Editing a nanobody against TusB

The target is the sulfurtransferase complex subunit TusB, from Aeromonadaceae.

Target sequence: MLHIVQDSPFSHLTLDQALSYLGEQDQLLLMGDAVIAASTANGNDALTRLAGQQLLYVSLPDLEARGLKAQCGQAVDDAGLIALVAKQGSPLTW

Starting nanobody, numbered sequentially along the chain: QVQLQESGGGLVQAGGSLRLSCAASGSIESNNFVGWYRQAPGKQREFVAISRSGATGYAGSVKGRFTISRDNAKNTVYLQMNSLEPEDTAVYYCNVFIGGRFYWGQGTQVTVSA

Structure prediction before any mutation:
């Protein structure tokens, strides 16, 4: 199952809620302001574990719009975003 | 809250064409995901086509025959279906991703006779 988080980790707890709800093989996509969570050196331990399992994706257009680089996870362009969302059909959004 | 209404389904002979429309009650922007899915009786809903920011993706079984498009000024998503086969028979659903949520239409029936 794909989970999508778009809210800033500084103003919302939606990322923490999504992380607590993930099943064993669930994937997480960070879009919008949520890409900030993958760009910090003090990254979330759960995000680091997901990235090590190749289950974390980060929107490259949203990183570039904010002048950020992902410190963990796989940055994906528009084609990659299309592929992730197409595969899931009905991802969970937080 | 966005409501979606599909139209354009019907009965068509194999080899024929149909164009599905999906009218949205809210604005659709180029960076919103829009897509088409289908469900045949007794089967799971399956991916057909998706689009965002000019990028498109298709299920292998429809690539080259189906084309997703949109008219954002009319808040409408389209699926052009050419060279239809009996295996394309299903209820077709559009969806859009707006405001952090996926919205689904109620579906339109497409039936392709041999």
């Amino acid at each position: 199952m794909l989970h999508i988080v778009q809210d800033s980790p500084f103003s919302h707890l939606t990322l923490d809620q999504a992380l607590s709800y993930l099943g064993e093989q669930d994937q997480l996509l960070l879009m919008g302001d949520a890409v900030i969570a993958a760009s910090t050196a003090n990254g979330n331990d759960a995000l680091t574990r997901l990235a090590g399992q190749q289950l974390l994706y980060v929107s490259l257009p949203d990183l570039e719009a904010r002048g950020l680089k992902a410190q963990c996870g796989q940055a994906v362009d528009d084609a990659g975003l299309i592929a992730l969302v197409a595969k899931q059909g009905s991802p969970l959004t937080w | 809250q966005v409501q979606l209404q599909e139209s354009g389904g019907g009965l068509v002979q194999a080899g024929g064409s149909l164009r599905l429309s999906c009218a949205a009650s809210g604005s659709i922007e180029s960076n919103n995901f829009v897509g088409w899915y289908r469900q045949a009786p007794g089967k799971q809903r399956e991916f057909v086509a998706i689009s965002r920011s000019g990028a498109t993706g298709y299920a292998g079984s429809v690539k080259g025959r189906f084309t997703i498009s949109r008219d954002n000024a009319k808040n409408t998503v389209y699926l052009q279906m050419n060279s239809l086969e009996p295996e394309d028979t299903a209820v077709y659903y559009c969806n859009v991703f707006i405001g952090g949520r996926f919205y689904w239409g109620q579906g339109t029936q497409v039936t392709v006779s041999a």

All structures and binding effects here are computed, not measured.

Round 1. Against the target, the S53T and F97M variant is predicted to perform on par with the starting design, our initial template. In the binder's CDR2, Thr53 only grazes the target's Asp78, as Ser53 does. In CDR3, Phe97 rests against the target's Gln6 and Thr93, whereas the more flexible Met97 touches Gln6 and Met31, and the binder's Gly100 gains a backbone hydrogen bond to Gln6. This looks like an even trade, suggesting that position 97 can do without an aromatic ring. The template stays as it is.

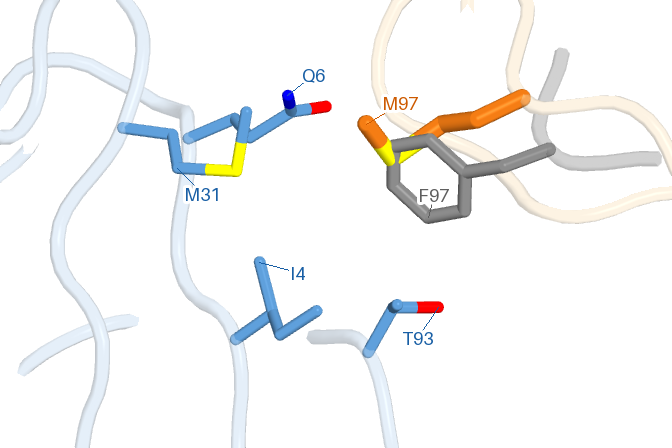
F97M near the target's Ile4, Gln6, Met31 and Thr93, with the old side chain gray, the new one orange and target residues blue. In every panel, a dashed line is a polar contact in that particular model; the text follows the consensus of the predictions, so the two can differ.

Round 2. Relative to the template, I50F is likely detrimental to binding. The binder's Ile50, in CDR2, sits against Ile82, Val85 and Ala86, a nonpolar patch on a target helix. With phenylalanine there, no reliable bound arrangement emerges. Both side chains are hydrophobic, so the trouble is probably shape: a broad, rigid ring may not fit where a compact, branched chain does. Ile50 stays.

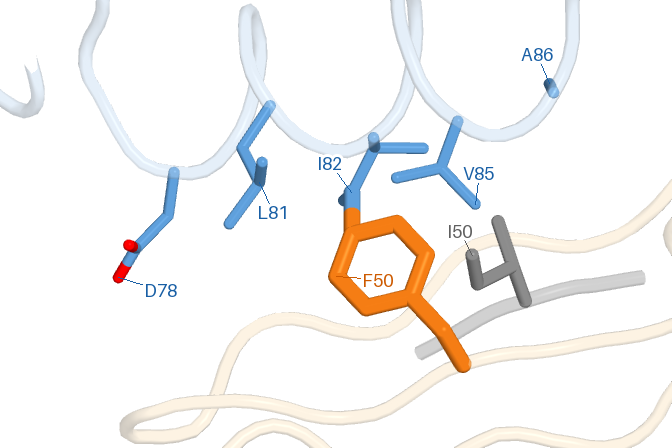
I50F with the target's Asp78, Leu81, Ile82, Val85 and Ala86.

Round 3. Where G57D and F97E are made, the binder's predicted affinity climbs. Gly57 in CDR2 hardly reaches the target's Ile82, but Asp57 leans against it, while the binder's Arg52 loses its own contact with Ile82. In CDR3, Glu97 gives up the phenylalanine's contacts with the target's Gln6 and Thr93 and finds no consistent partner. These contacts do not readily explain the gain, and neither edit can take the credit alone. Both go into the template.

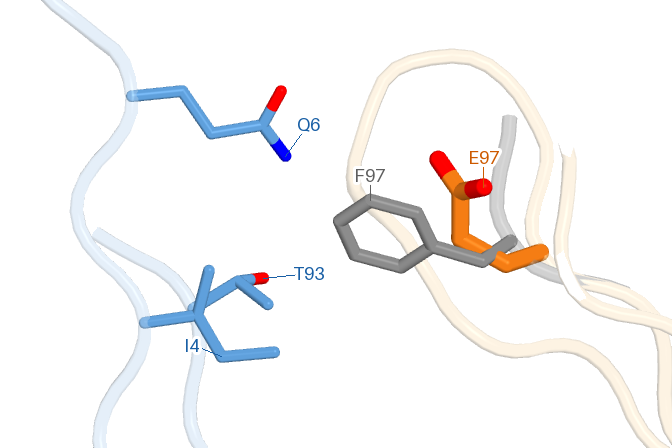
F97E with the target's Ile4, Gln6 and Thr93.

Round 4. For R101N with F102V, the prediction is severely impaired binding. These are neighbors in the binder's CDR3: Arg101 only brushes the target's Thr93, while Phe102 lies across Val85, Pro91 and Thr93. The variant cannot be placed on the target with any confidence. Shrinking a well-seated ring to valine is the natural suspect, though this pair cannot separate that from the loss of the arginine. Neither edit is kept.

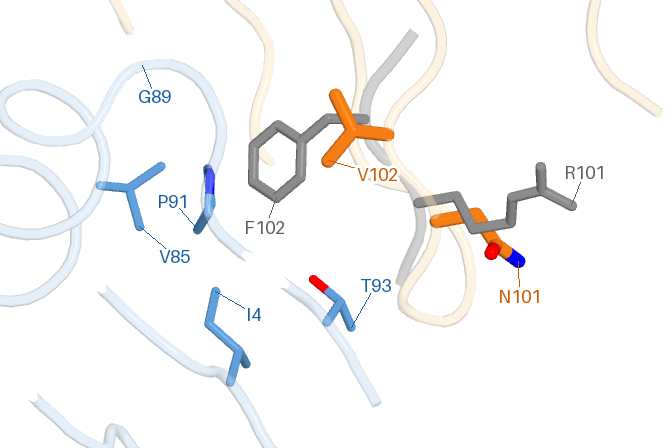
F102V and R101N with the target's Ile4, Val85, Gly89, Pro91 and Thr93.

Round 5. The pair S51T and F102Q underperforms the template by a wide margin in the prediction. The binder's Ser51, in CDR2, has only a glancing contact with the target's Ile82, so again the better-connected residue being replaced is Phe102. No convincing complex forms. Glutamine offers a polar amide to the largely nonpolar surface around the target's Val85 and Pro91, a plausible mismatch, although the extra methyl group at position 51 may also contribute. The template is unchanged.

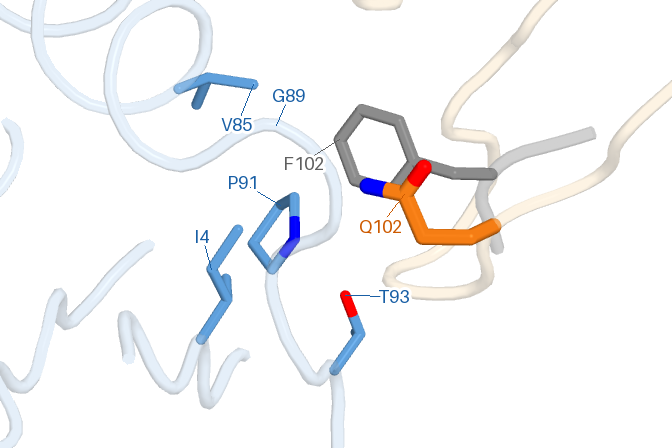
F102Q with the target's Ile4, Val85, Gly89, Pro91 and Thr93.

Round 6. The I50V variant is predicted to perform far worse than the template. Valine is just one carbon smaller than the isoleucine that meets the target's Ile82, Val85 and Ala86, yet the binder no longer settles into a dependable position. With both a larger and a smaller hydrophobic residue faring badly, this patch seems to need a close match in size and shape. Ile50 is retained.

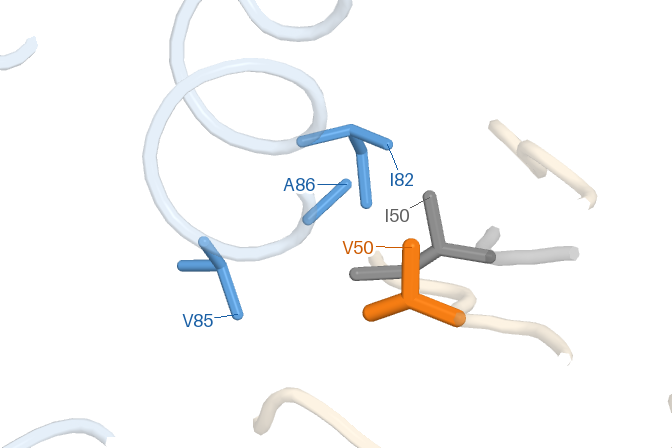
I50V with the target's Ile82, Val85 and Ala86.

Round 7. N95Q is likely neutral for binding, relative to the template. Asn95, at the base of the binder's CDR3, just skims the target's Gly89. Glutamine carries the same amide one carbon farther out and makes a hydrogen bond to the backbone of that glycine. A new hydrogen bond need not be a net gain, since the groups involved must give up water and the longer side chain must hold still. That may be the case here, and the template keeps Asn95.

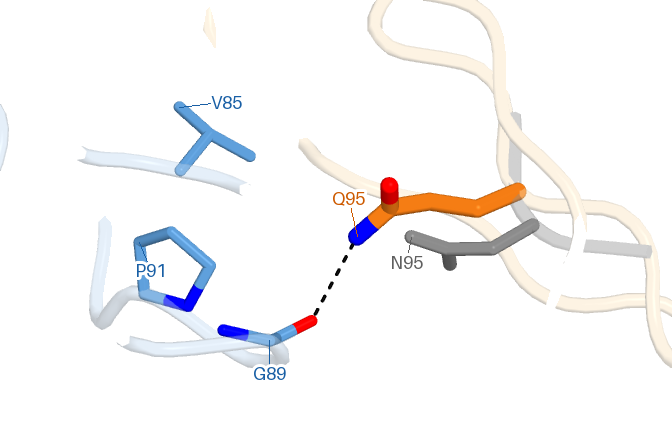
N95Q with the target's Val85, Gly89 and Pro91.

Round 8. With N95G and R101K, predicted affinity falls steeply. In the template, these CDR3 residues make only faint contact with the target, Asn95 at Gly89 and Arg101 at Thr93, yet the variant has no trustworthy bound position. Such light contacts do not explain so large a loss. Glycine may loosen the base of the loop, or arginine may do a structural job that lysine cannot, but the two effects cannot be told apart. Both edits are dropped.

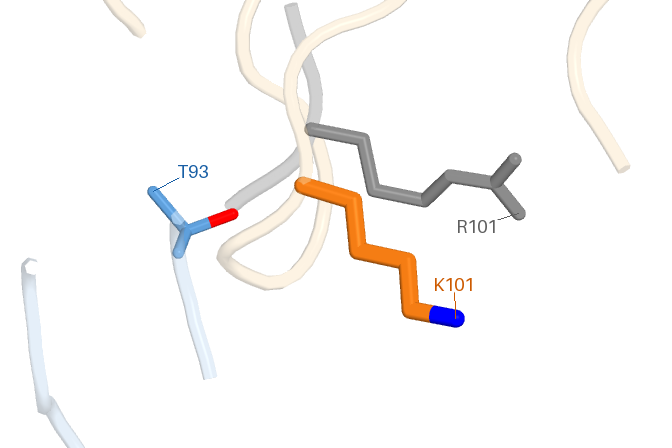
R101K with the target's Thr93.

Round 9. The computed result for F33Y is greatly weakened binding. Phe33, in the binder's CDR1, nestles among the target's Met31, Leu81, Ile82 and Val85, all of them hydrophobic. Tyrosine adds only a hydroxyl group, but the complex can no longer be modelled with confidence. That hydroxyl probably lacks either room or a hydrogen-bonding partner in such oily surroundings. Phe33 stays.

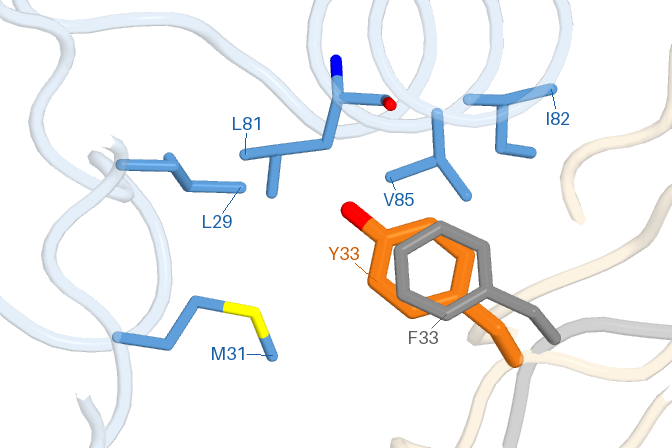
F33Y with the target's Leu29, Met31, Leu81, Ile82 and Val85.

Round 10. G54T outperforms the template in the prediction. Neither glycine nor threonine at this CDR2 position makes lasting contact with the target. What changes is the neighborhood: the binder's Arg52 now lies against the target's Leu81, and its Ala55 against Ile82. Threonine allows fewer backbone shapes than glycine, so it may hold the loop in a form that brings these neighbors onto the helix. Thr54 joins the template.

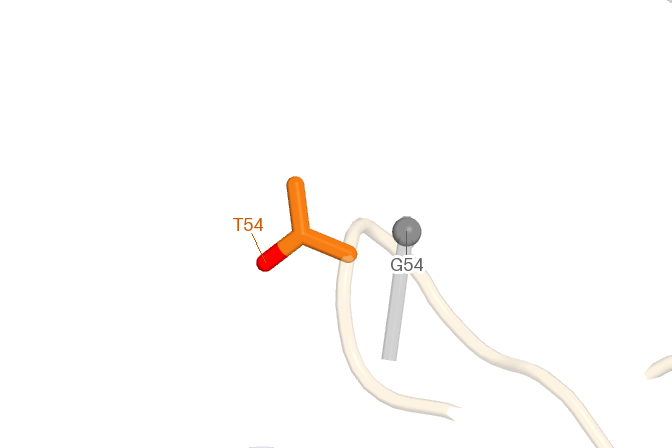
G54T, with no target residue close enough to be drawn.

Round 11. The F102V variant is predicted to perform far worse than the template. The binder's Phe102 here spans the target's Ile4, Val85, Pro91 and Thr93, and with valine no credible complex is found. This isolates one of the edits from round 4 and shows that it can cause a large predicted loss by itself, leaving the effect of R101N unknown. Valine is presumably too short to cover the surface that the ring does, so Phe102 remains.

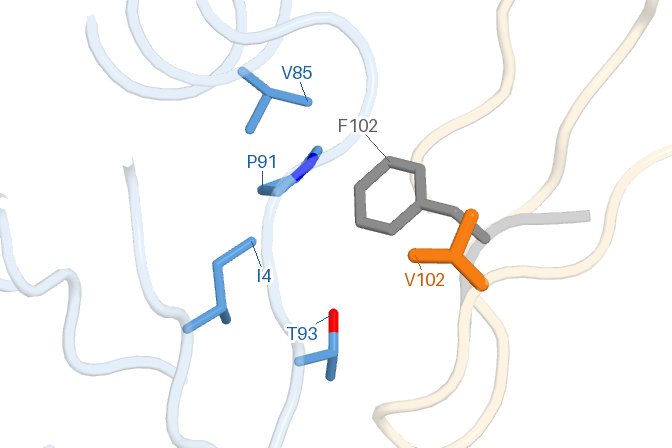
F102V with the target's Ile4, Val85, Pro91 and Thr93.

Round 12. S53D together with F102W is likely very detrimental to binding. The binder's Ser53 sits at the fringe of the target's Asp78, and Phe102 covers Ile4, Val85, Pro91 and Thr93. The variant yields no dependable bound structure. Tryptophan keeps the aromatic character but may be too bulky for this site, while Asp53 could be repelled by the like charge of Asp78. The blame cannot be divided, and neither edit is carried forward.

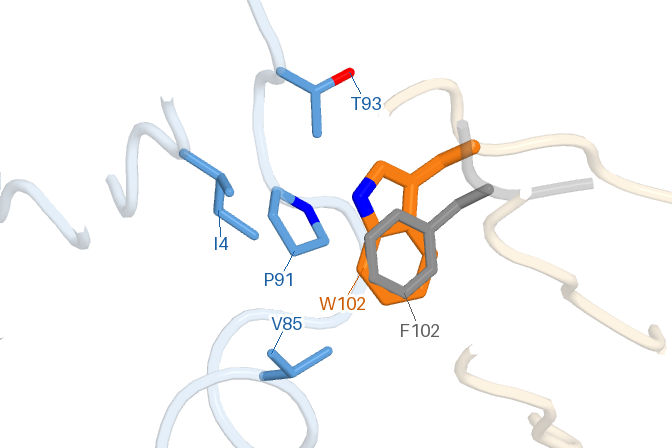
F102W with the target's Ile4, Val85, Pro91 and Thr93.

Round 13. Where G100K is made, predicted affinity climbs sharply. Gly100, in the binder's CDR3, offers only a backbone hydrogen bond to the target's Thr93. Lysine preserves that bond, lays its long side chain along Gln6 and forms a salt bridge with Asp7. The binder's framework residue Trp104 also gains a hydrogen bond to the target's Ser90. The benefit probably comes from reaching an unused negative charge while keeping the backbone's existing hold. Lys100 enters the template.

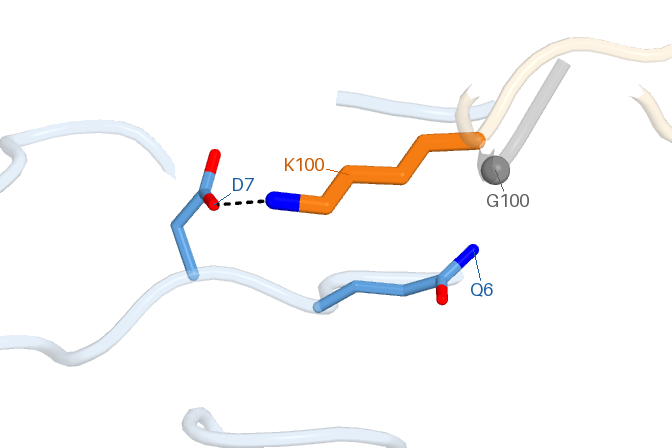
G100K with the target's Gln6 and Asp7.

Round 14. For A55V, the prediction is heavily impaired binding. The binder's Ala55, in CDR2, now rests against the target's Asp78 and Ile82. Valine keeps these contacts and adds Ala79, but the binder's Arg52 loses touch with Leu81. The branched side chain may wedge the loop out of its preferred position against the helix, a reminder that touching more of the target does not guarantee a better fit. Ala55 is kept.

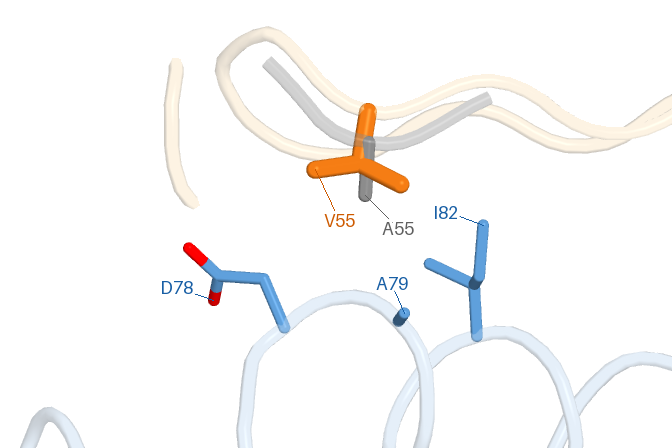
A55V with the target's Asp78, Ala79 and Ile82.

Round 15. A55W underperforms the template by a large predicted margin. Like valine, tryptophan adds the target's Ala79 to the alanine's contacts with Asp78 and Ile82, and again the binder's Arg52 parts from Leu81. When such differently shaped residues give the same result, the simplest inference is that there is little room for anything larger than alanine. The template is unchanged.

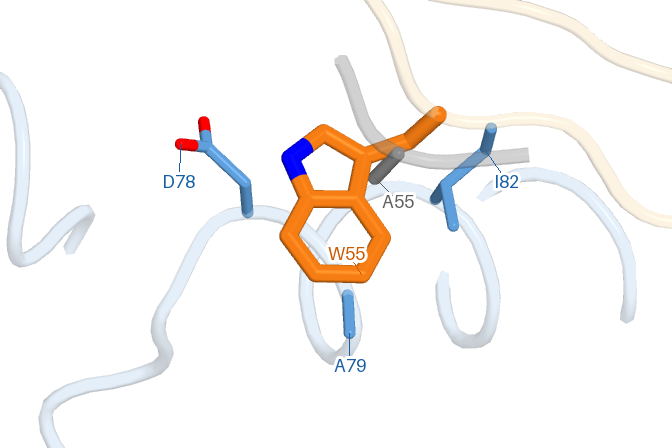
A55W with the target's Asp78, Ala79 and Ile82.

Round 16. The S53E variant is predicted to perform on par with the template. Glutamate makes fuller contact with the target's Asp78 than the binder's Ser53 does, while the binder's Ala55 loses its contact with Ile82. A negative charge is evidently tolerated here, which weakens the case for repulsion in round 12, although the shorter aspartate could behave differently. With no clear gain, Ser53 stays.

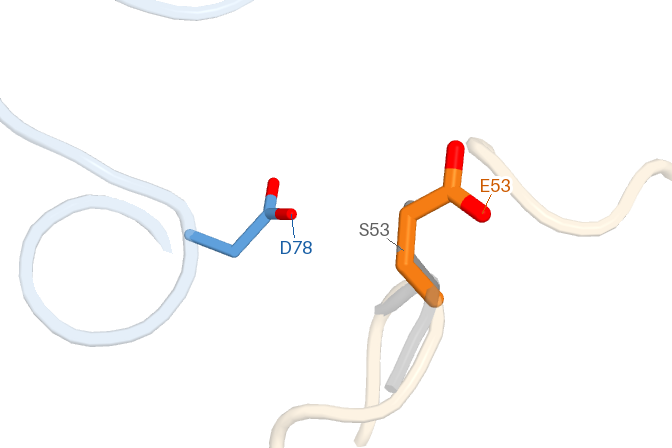
S53E with the target's Asp78.

The best design overall is the template from round 13, carrying G54T, G57D, F97E and G100K: QVQLQESGGGLVQAGGSLRLSCAASGSIESNNFVGWYRQAPGKQREFVAISRSTATDYAGSVKGRFTISRDNAKNTVYLQMNSLEPEDTAVYYCNVEIGKRFYWGQGTQVTVSA

It is predicted to bind far better than the starting design, and its modelled interface is moderately confident. In this complex, the binder's Glu97 makes a hydrogen bond to the target's Gln6, while Asp57 no longer stands out as a contact.

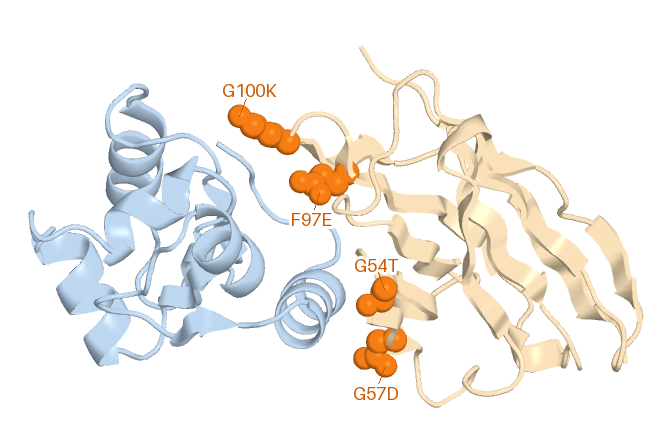
The whole final complex, with the target pale blue, the binder pale orange and the side chains that differ from the start as orange spheres.

What does TusB want from a binder? The predictions favor a closely fitted hydrophobic core. The binder's Phe33 meets the target's Met31, Leu81, Ile82 and Val85; Ile50 meets Ile82, Val85 and Ala86; and Phe102 covers Ile4, Val85, Pro91 and Thr93. The framework residues Tyr37, Phe47 and Trp104, never varied here, extend this surface over the target's Ala86, Gly89 and Ser90.

Around that core, the predictions favor positive side chains that reach the target's aspartates, with Arg52 paired to Asp78 and Lys100 to Asp7. They also favor threonine over glycine at binder position 54, a small alanine at 55, and Asp57 with Glu97 as a pair. Positions 53 and 97 seem fairly tolerant. The changes to avoid are a hydroxyl on Phe33, a larger or smaller residue at 50, added bulk at 55, and replacing Phe102, where every variant tried, alone or paired, is predicted to bind far worse.